# Side-chain swaps in an antibody Fv against a Vibrio GIY-YIG domain protein

The surface that the antibody covers on its target, a GIY-YIG domain-containing protein from Vibrio, is largely helical. It is rich in lysine and arginine, with hydrophobic patches between them and acidic residues in the neighbouring loops. Every structure and outcome described here comes from computational prediction, and none has been tested experimentally.

Target sequence: MEYDFEGLYFGDWKPWSSLSNSWKHQDIPQQFGIYGVYLLATFDSEEKVKPFAPENMPSDIIYIGMSSHIDRRLSSSHKAIKRYRKISGDRALEKLWVIKADSKWNNSKDKVEGQAYVAYWERLLLLNYVRAYKTFPLLNSQ

Starting Fv: VH: EVKLVESGGDLVKPGGSLKLSCAASGFTISDSRMSWVRQTPDKRLEWVATIIDEDNETYYPDSVKGRFTISRDNAKNTLYLQIDSLKSEDTAIYFCARRDTKSDESYWGQGTSVTVSS VL: DIVMTQSPATLSVTPGDRVSLSCRASQTIAIFLHWYQQKSHESPRLLIKFASTLDSGIPSRFSGSGSGSDFTLSINSVEPEDVGVYYCQNAFGGRITFGGGTKLEIK

Folding the sequences together gives this model.
Amino acid sequence: MEYDFEGLYFGDWKPWSSLSNSWKHQDIPQQFGIYGVYLLATFDSEEKVKPFAPENMPSDIIYIGMSSHIDRRLSSSHKAIKRYRKISGDRALEKLWVIKADSKWNNSKDKVEGQAYVAYWERLLLLNYVRAYKTFPLLNSQ
Amino acid sequence: EVKLVESGGDLVKPGGSLKLSCAASGFTISDSRMSWVRQTPDKRLEWVATIIDEDNETYYPDSVKGRFTISRDNAKNTLYLQIDSLKSEDTAIYFCARRDTKSDESYWGQGTSVTVSS
Amino acid sequence: DIVMTQSPATLSVTPGDRVSLSCRASQTIAIFLHWYQQKSHESPRLLIKFASTLDSGIPSRFSGSGSGSDFTLSINSVEPEDVGVYYCQNAFGGRITFGGGTKLEIK
């Protein structure tokens, strides 16, 4: 099966607590934002981290969403992080891992089209997860 | 020292009502996720209510929804379970359970016995 | 609600045996699976949290594995004091449903 995710650069799994804005593929004017997707997963330890591919996602993924500021750390005030912390407790944040993917359209003159592509890829990732596991990720299903 | 003490269990007739209490000490119930879990005579554990800290968000299984109401009084550090329209299948030992949001520690009370009998 | 299915219902063993207890969730619950032991005691006791983390004071002969929807509790050398009923629990969110239990007996 072939997926059309060529418009996204997927990073590696990184612990949420150590996340930084270290990714950068191009200079993007601040007025356009930096759009991308996140994937959140839970792994008990670094040794148990599973490989990610958009066509073969681990079931441990609990959230798929998008951001207009993918170059920034996903803050503790973000909706998904707040919800995860509320239902799982503070120490569960130590088990939280993030993949960021930036859009190659972030340097595009057509900002609206870029936003639409990121939304399309977010939905496609959600579809792939549902096809594999017959449910949305835990935090996407509320 | 964390302690959970349930009370209010009784022998009641079908259709009746009871209010169970769980007195907490050694922690603040507003900082914890609190649940009621019952153990039926066949030794099965059934979750019957949860109240999550912040917005008093509550959850119930369909089997008790509309009849059971979880609540808490933060000033008294006490959790409650109001049980209405009691049925024979509600006969069980009712446990108060705590999950600390910061330490992930889990604590259970000793339980209070509810018997529904005609 | 997420249905938790445990097997077998009863397990009869000899001290020193290695045993495995199965728990399956009706949908993925990631690592949000807890295991409890209940002896002839009044209250259940937490053994394992987040699928694989032993709770404080639990003997190392106990271990947990799995993620997603399939989970296993293992006892690598059963001791007579391990007699009791073992329950798995969905630990995600507020709807904390339990499995039906596996009764462990010594022959």

Residues are numbered sequentially along each chain, not by an antibody scheme. Binder residues are labelled heavy or light.

In the starting model, heavy CDR-H2 offers acidic side chains to target R83 and K86. Light I31, F32 and F92 cover a patch that includes target T42, Y84, I87 and L138, while light CDR-L2 lies beside target D44 and K95. Each design is built on and compared with the incumbent, the best design up to that point.

## Design 1: light S52→D

The sequence containing light S52→D is predicted to bind the target far more loosely. The CDR-L2 serine hydrogen-bonds to target D44 and K48, whereas the variant cannot be placed reliably on the target. Aspartate could suit the lysine, but it loses the hydroxyl donor and probably repels D44. The starting design remains the incumbent.

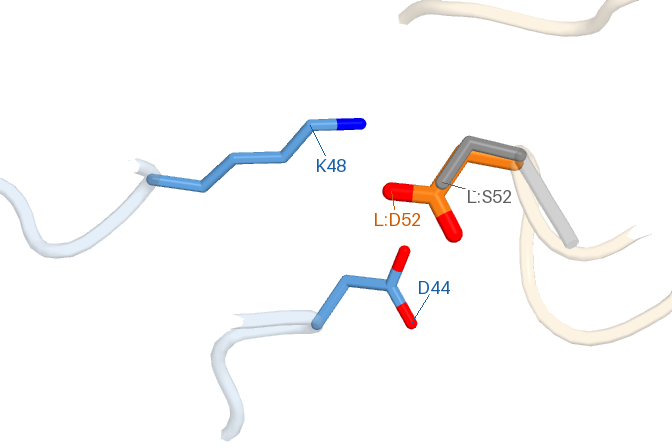
Light S52→D overlaid on the earlier pose near target D44 and K48, with the old side chain gray, the new one orange and target residues blue. These views use one predicted model apiece and draw its polar contacts as dashes; the discussion ignores those that don't recur across predictions.

## Design 2: light I31→L

Against the incumbent, light I31→L is predicted to give a poorer binder. In CDR-L1, isoleucine rests against target T42 and K95. Leucine keeps T42 but exchanges K95 for F43, and the hydrogen bond from light T53 to target D44 disappears. Moving the side-chain branch appears to disturb the local fit, and the swap is discarded.

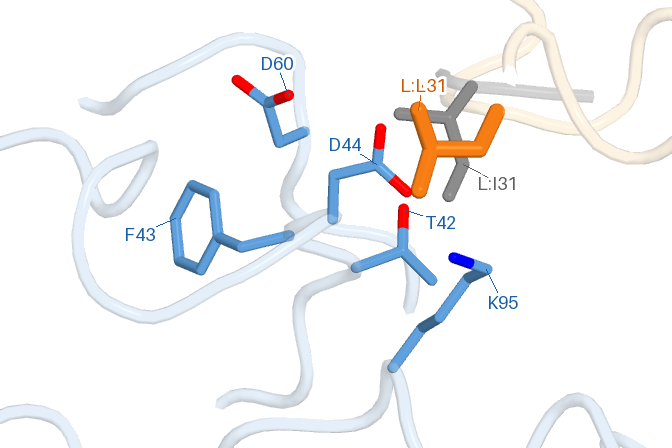
Light I31→L among target T42, F43, D44, D60 and K95.

## Design 3: light I31→V

The binder with light I31→V is expected to bind much less avidly than the incumbent, and its docking is uncertain. Valine keeps the branching of isoleucine but is a carbon shorter, which may weaken the fit against target T42 and K95. Isoleucine stays.

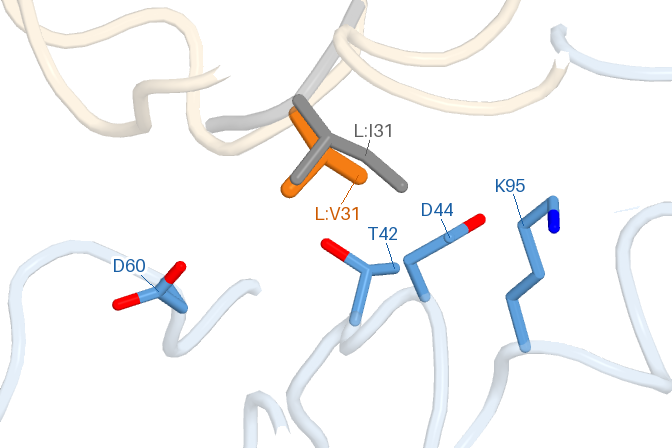
Light I31→V with target T42, D44, D60 and K95.

## Design 4: heavy D53→A + E54→D + D55→G + light T53→E

Relative to the incumbent, the Fv with heavy D53→A + E54→D + D55→G + light T53→E is predicted to bind far worse. Among the original CDR-H2 residues, heavy D53 has no lasting contact, heavy E54 grazes target K86, and heavy D55 forms a salt bridge with it. Light T53 hydrogen-bonds to target D44. Glycine cannot supply the salt bridge, but without a dependable model of the complex no single swap can be blamed. The set is dropped.

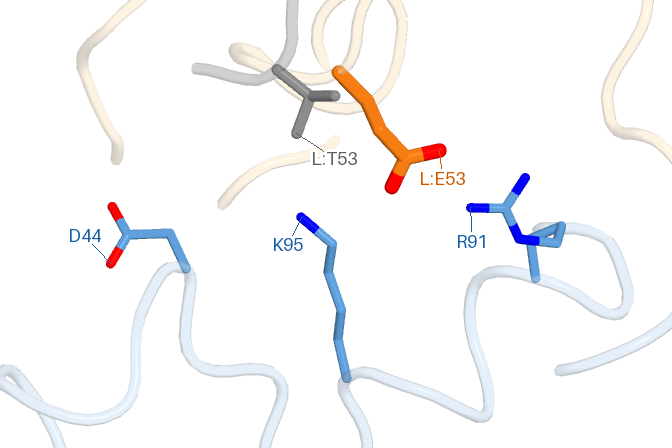
Light T53→E with target D44, R91 and K95.

## Design 5: heavy D55→Y + Y59→I + light F32→Y + G93→L

For heavy D55→Y + Y59→I + light F32→Y + G93→L, the predicted binding outlook is strongly negative, and no credible binding mode emerges. The heavy swaps remove the groups that form a salt bridge with target K86 and a hydrogen bond with R83. The light swaps add a hydroxyl to a ring seated against target T42, Y84, S88 and L138, and bulk to a glycine that skims target I87. Any of these could contribute, and none is kept.

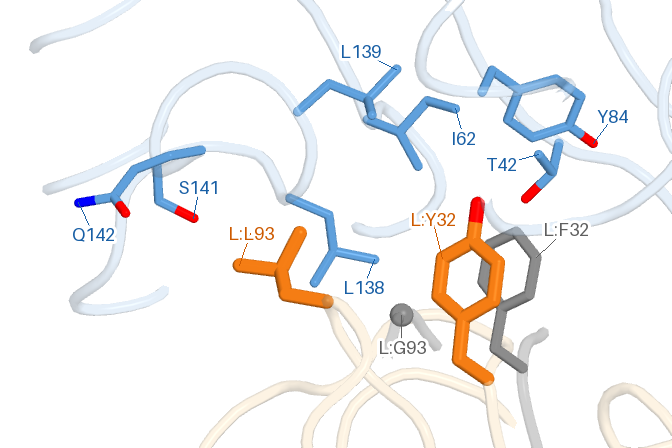
Light F32→Y + G93→L overlaid on the earlier pose near target T42, I62, Y84, L138 and L139.

## Design 6: heavy E57→D + T101→L + light F32→W + G93→Q

The sequence containing heavy E57→D + T101→L + light F32→W + G93→Q is expected to bind far more loosely, with no trustworthy placement. Heavy E57 bridges to target R83 and K86, which a shorter aspartate may struggle to reach. Heavy T101 bonds to target D90 backbone to backbone, so its side chain has a less obvious role. Both light swaps add volume at the hydrophobic patch and may crowd it. The effects cannot be separated, and the incumbent stands.

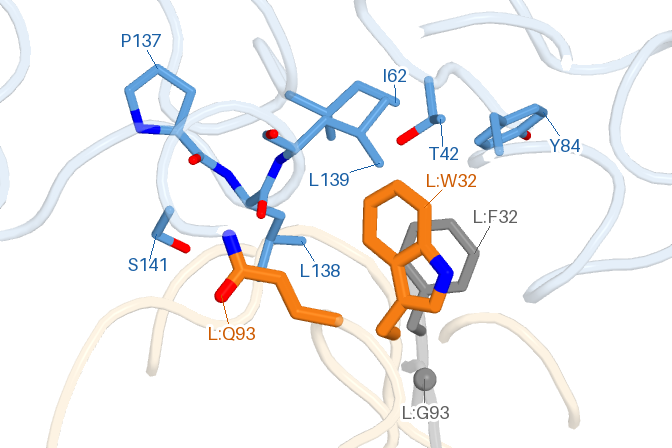
Light F32→W + G93→Q overlaid on the earlier pose near target T42, I62, Y84, L138 and L139.

## Design 7: heavy S103→E + light F50→E + S52→H + T53→N

Against the incumbent, heavy S103→E + light F50→E + S52→H + T53→N is predicted to give a much poorer binder whose position is unresolved. Heavy S103 only brushes target R91, but the light swaps rewrite much of the CDR-L2 contact surface. They replace both the ring lying against target K95 and the hydroxyls bonded to D44. Added negative charge near basic residues apparently does not compensate, and the swaps are set aside.

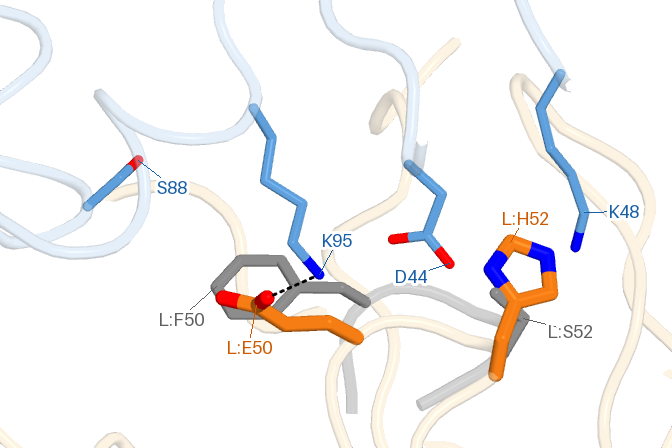
Light F50→E + S52→H with target D44, K48, S88 and K95.

## Design 8: light T53→E

The binder with light T53→E is expected to bind more avidly than the incumbent. Threonine hydrogen-bonds to target D44, whereas the longer, charged glutamate forms salt bridges with target R91 and K95. Heavy D53 also comes to rest against target K86, although light K49 now lies near the like-charged target R91. The salt bridges plausibly outweigh that repulsion, and this design becomes the incumbent. The loss in design 4 therefore seems to involve its heavy swaps.

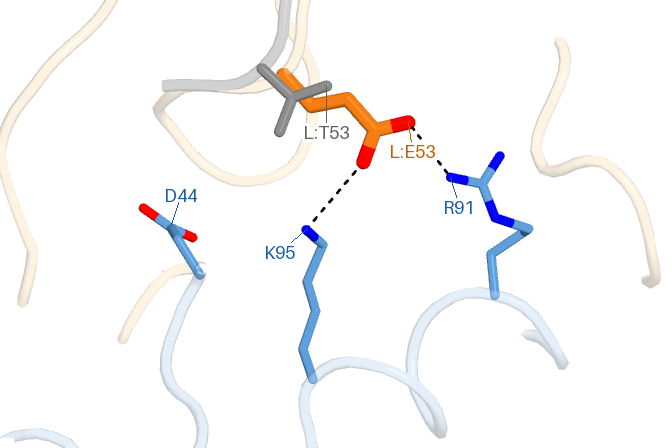
Light T53→E with target D44, R91 and K95.

## Design 9: heavy D104→G

Relative to the incumbent, the Fv with heavy D104→G is predicted to bind far worse, and the complex cannot be modelled with confidence. The CDR-H3 aspartate lies against target R91. Glycine removes that side chain and may loosen the loop, with nothing supplied in exchange. The swap is not adopted.

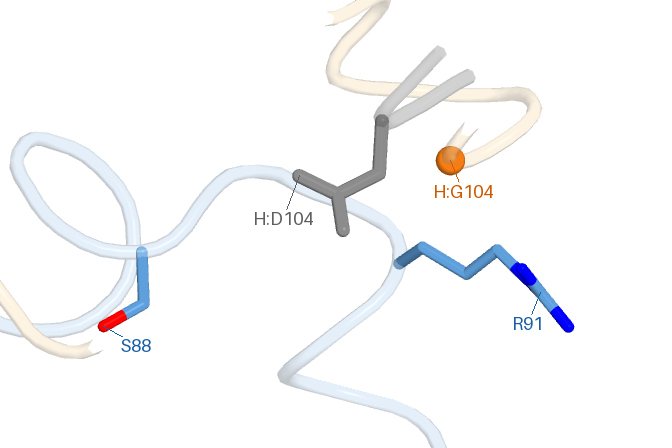
Heavy D104→G near target S88 and R91.

## Design 10: heavy R33→H

For heavy R33→H, the predicted binding outlook is positive. In the incumbent, this CDR-H1 arginine hydrogen-bonds to the backbone of target I87 and S88. Histidine bonds to the backbone of K86 instead and lays its ring against I87. A compact, mostly neutral ring may suit this basic helix better than a long cation. The design takes over as incumbent.

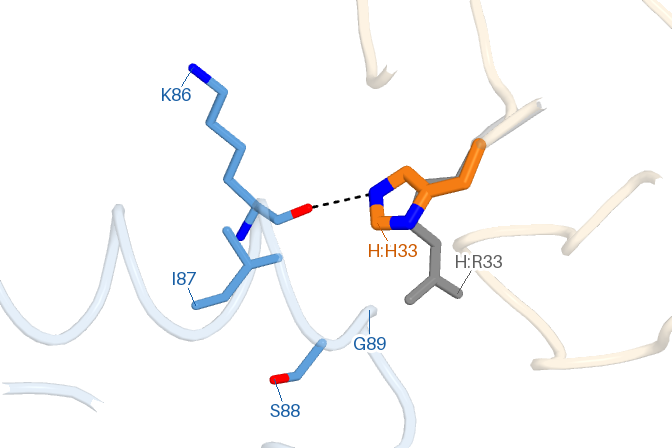
Heavy R33→H with target K86, I87, S88 and G89.

## Design 11: light A91→D

The sequence containing light A91→D is predicted to bind far more loosely. Neither residue makes a persistent target contact from this CDR-L3 position, yet light Q27, F50 and F92 lose their contacts with target T135, R91 and I87, respectively. The effect seems indirect, perhaps because a charge displaces the surrounding loops. Alanine is retained.

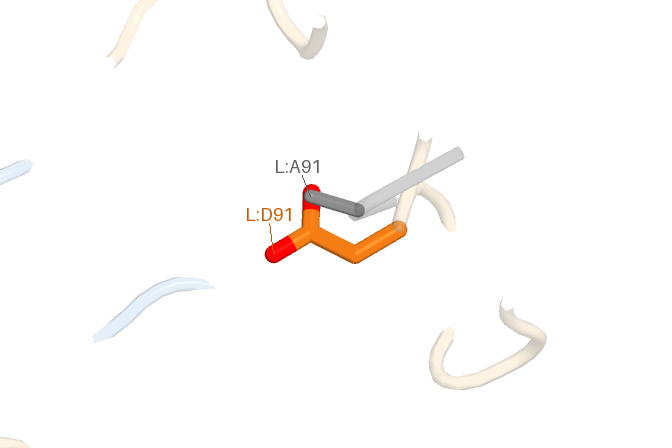
Light A91→D, with no target residue near enough to be shown.

## Design 12: heavy D55→Y + T101→H + K102→Y + light S52→Y

Against the incumbent, heavy D55→Y + T101→H + K102→Y + light S52→Y is predicted to give a much poorer binder with no reliable docking. Aromatic rings replace the acid paired with target K86, the serine bonded to target D44, and the CDR-H3 residues beside target D90 and R91. Lost polar contacts and crowding are both plausible causes. None of the swaps goes forward.

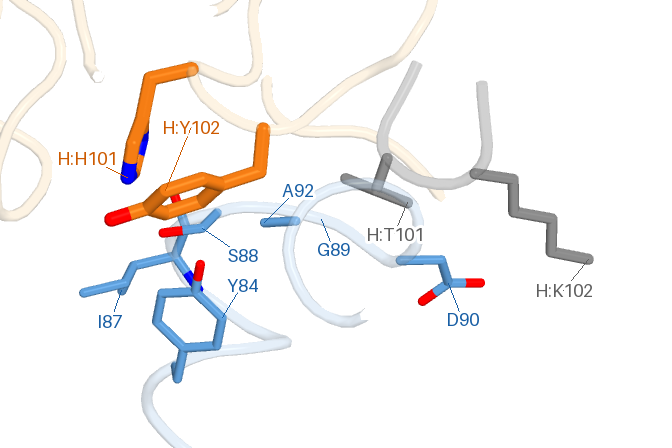
Heavy T101→H + K102→Y overlaid on the earlier pose near target Y84, I87, S88, G89, D90 and A92.

## Design 13: light F50→S

The binder with light F50→S is expected to bind much less avidly than the incumbent. Phenylalanine covers target R91, A92 and K95, whereas serine only grazes D44 and K95. Arginine and lysine have long nonpolar stems, and a broad ring probably buries them as a small polar residue cannot. Phenylalanine stays.

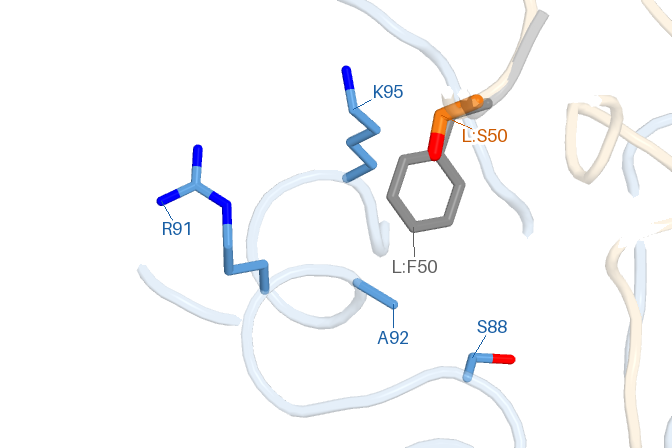
Light F50→S with target S88, R91, A92 and K95.

## Design 14: heavy D104→G

Relative to the incumbent, which now carries heavy H33, the Fv with heavy D104→G is predicted to bind worse, though by less than in design 9. The contact with target R91 goes, as do the salt bridge from heavy D55 to target K86 and the hydrogen bond from heavy R99 to the target S88 backbone. These wider losses suggest that the heavy chain shifts. The incumbent is unchanged.

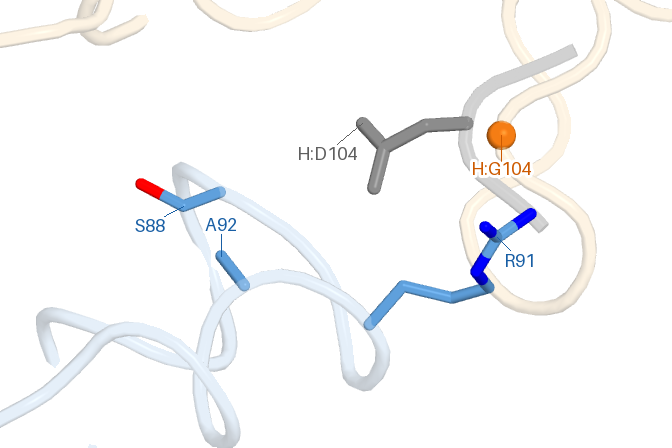
Heavy D104→G near target S88, R91 and A92.

## Design 15: light F32→Y

For light F32→Y, the predicted binding outlook is strongly negative. Tyrosine still lies against target T42, Y84 and L138 and gains a hydrogen bond to Y84. However, it leaves S88, and light T28 loses its bond to the target S59 backbone. Accommodating the hydroxyl may displace CDR-L1, although these contacts only partly explain so large a loss. The swap is discarded.

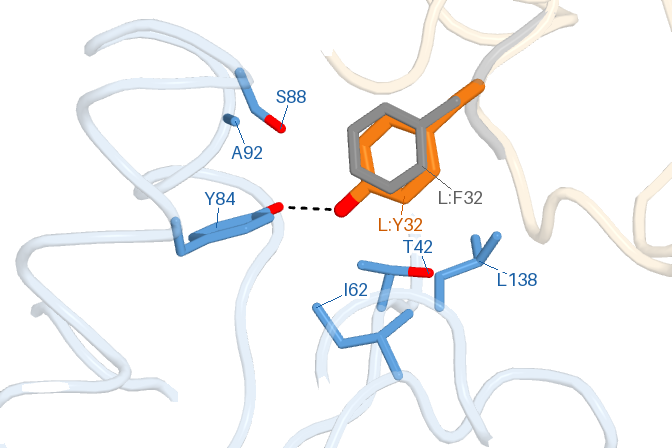
Light F32→Y among target T42, I62, Y84, S88, A92 and L138.

## Design 16: heavy S103→T + D104→G + light T28→V + D55→S

The sequence containing heavy S103→T + D104→G + light T28→V + D55→S is predicted to bind more tightly, and it becomes the incumbent. In CDR-L1, light T28 bonds to the target S59 backbone and touches Y129, whereas valine makes nonpolar contact with S59 and Y133. Heavy T103 and G104 only skim target R91, and light position 55 stays clear of the target. Heavy R99 loses its bond to the target S88 backbone, but light K49 is no longer close to target R91.

Better packing and reduced repulsion may both help, but no single swap can be credited. Since heavy D104→G alone is unfavourable, its companions seem to offset or alter its effect.

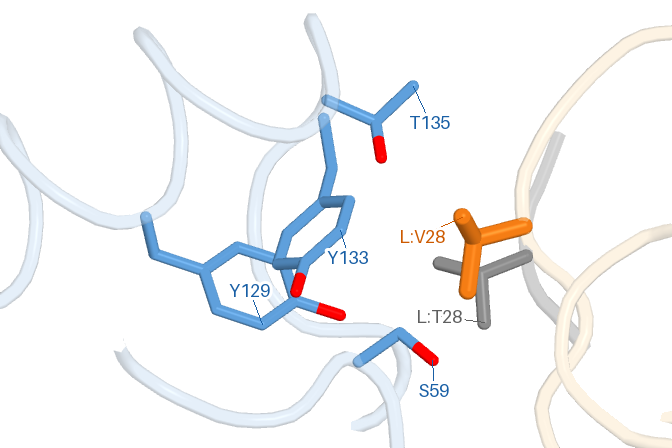
Light T28→V with target S59, Y129, Y133 and T135.

## Design 17: light Q27→G + I31→V + F32→N + F50→Y

Against the incumbent, light Q27→G + I31→V + F32→N + F50→Y is predicted to give a much poorer binder. Light G27 gives up faint contact with target T135 and L138, while light V31 keeps T42 and K95 and adds D44. Light N32 trades the ring's contacts with target T42, Y84 and L138 for a hydrogen bond to S88. Light Y50 keeps its neighbours and adds a bond to the target S88 backbone.

Elsewhere, light S52 switches from target D44 to K95, and light A30 and G66 gain contacts, while light V28 leaves target Y133 and light S67 leaves target K50. Uncovering the hydrophobic patch is a plausible cause of the loss, though it is not isolated. The swaps are not kept.

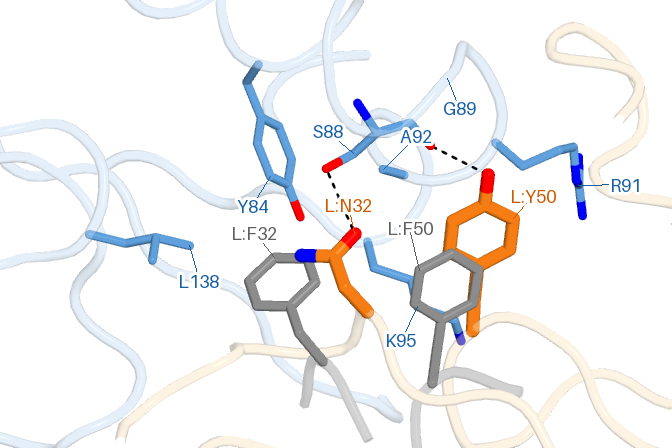
Light F50→Y + F32→N with target Y84, S88, G89, R91, A92, K95 and L138.

## The resulting Fv

Design 16 is the best overall, carrying heavy R33→H + S103→T + D104→G and light T28→V + T53→E + D55→S. It is predicted to bind far better than the starting Fv, and its interface is modelled with confidence.

Final Fv: VH: EVKLVESGGDLVKPGGSLKLSCAASGFTISDSHMSWVRQTPDKRLEWVATIIDEDNETYYPDSVKGRFTISRDNAKNTLYLQIDSLKSEDTAIYFCARRDTKTGESYWGQGTSVTVSS VL: DIVMTQSPATLSVTPGDRVSLSCRASQVIAIFLHWYQQKSHESPRLLIKFASELSSGIPSRFSGSGSGSDFTLSINSVEPEDVGVYYCQNAFGGRITFGGGTKLEIK

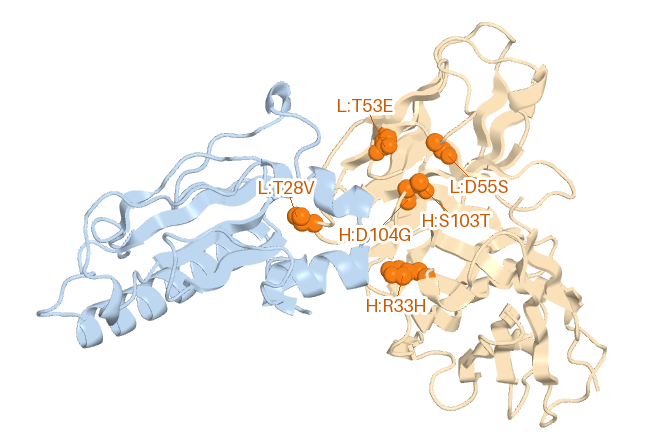
The final complex, with the target pale blue, the binder pale orange and side chains that differ from the start as orange spheres.

## What the target wants from a binder

The predictions favor acidic side chains that reach the target's basic helical residues: light E53 at target R91 and K95, and heavy D55 and E57 at the target R83/K86 patch, although the heavy pair is changed only in combinations. Beside target K86 and I87, they prefer histidine to arginine at heavy 33.

They also favor closely fitted nonpolar residues. Light F50 covers target R91, A92 and K95, light F32 covers T42, Y84 and L138, and light I31 lies against T42 and K95. Light F92 and V28 extend this surface in the final model, though neither is varied alone. Near target D44, the small hydroxyl of light S52 is preferred.

The models argue against aspartate at light 52 or 91, serine at light 50, leucine or valine at light 31, and glycine at heavy 104 as a lone swap. They also disfavor tyrosine at light 32, where an added hydrogen bond does not appear to repay a disturbed fit.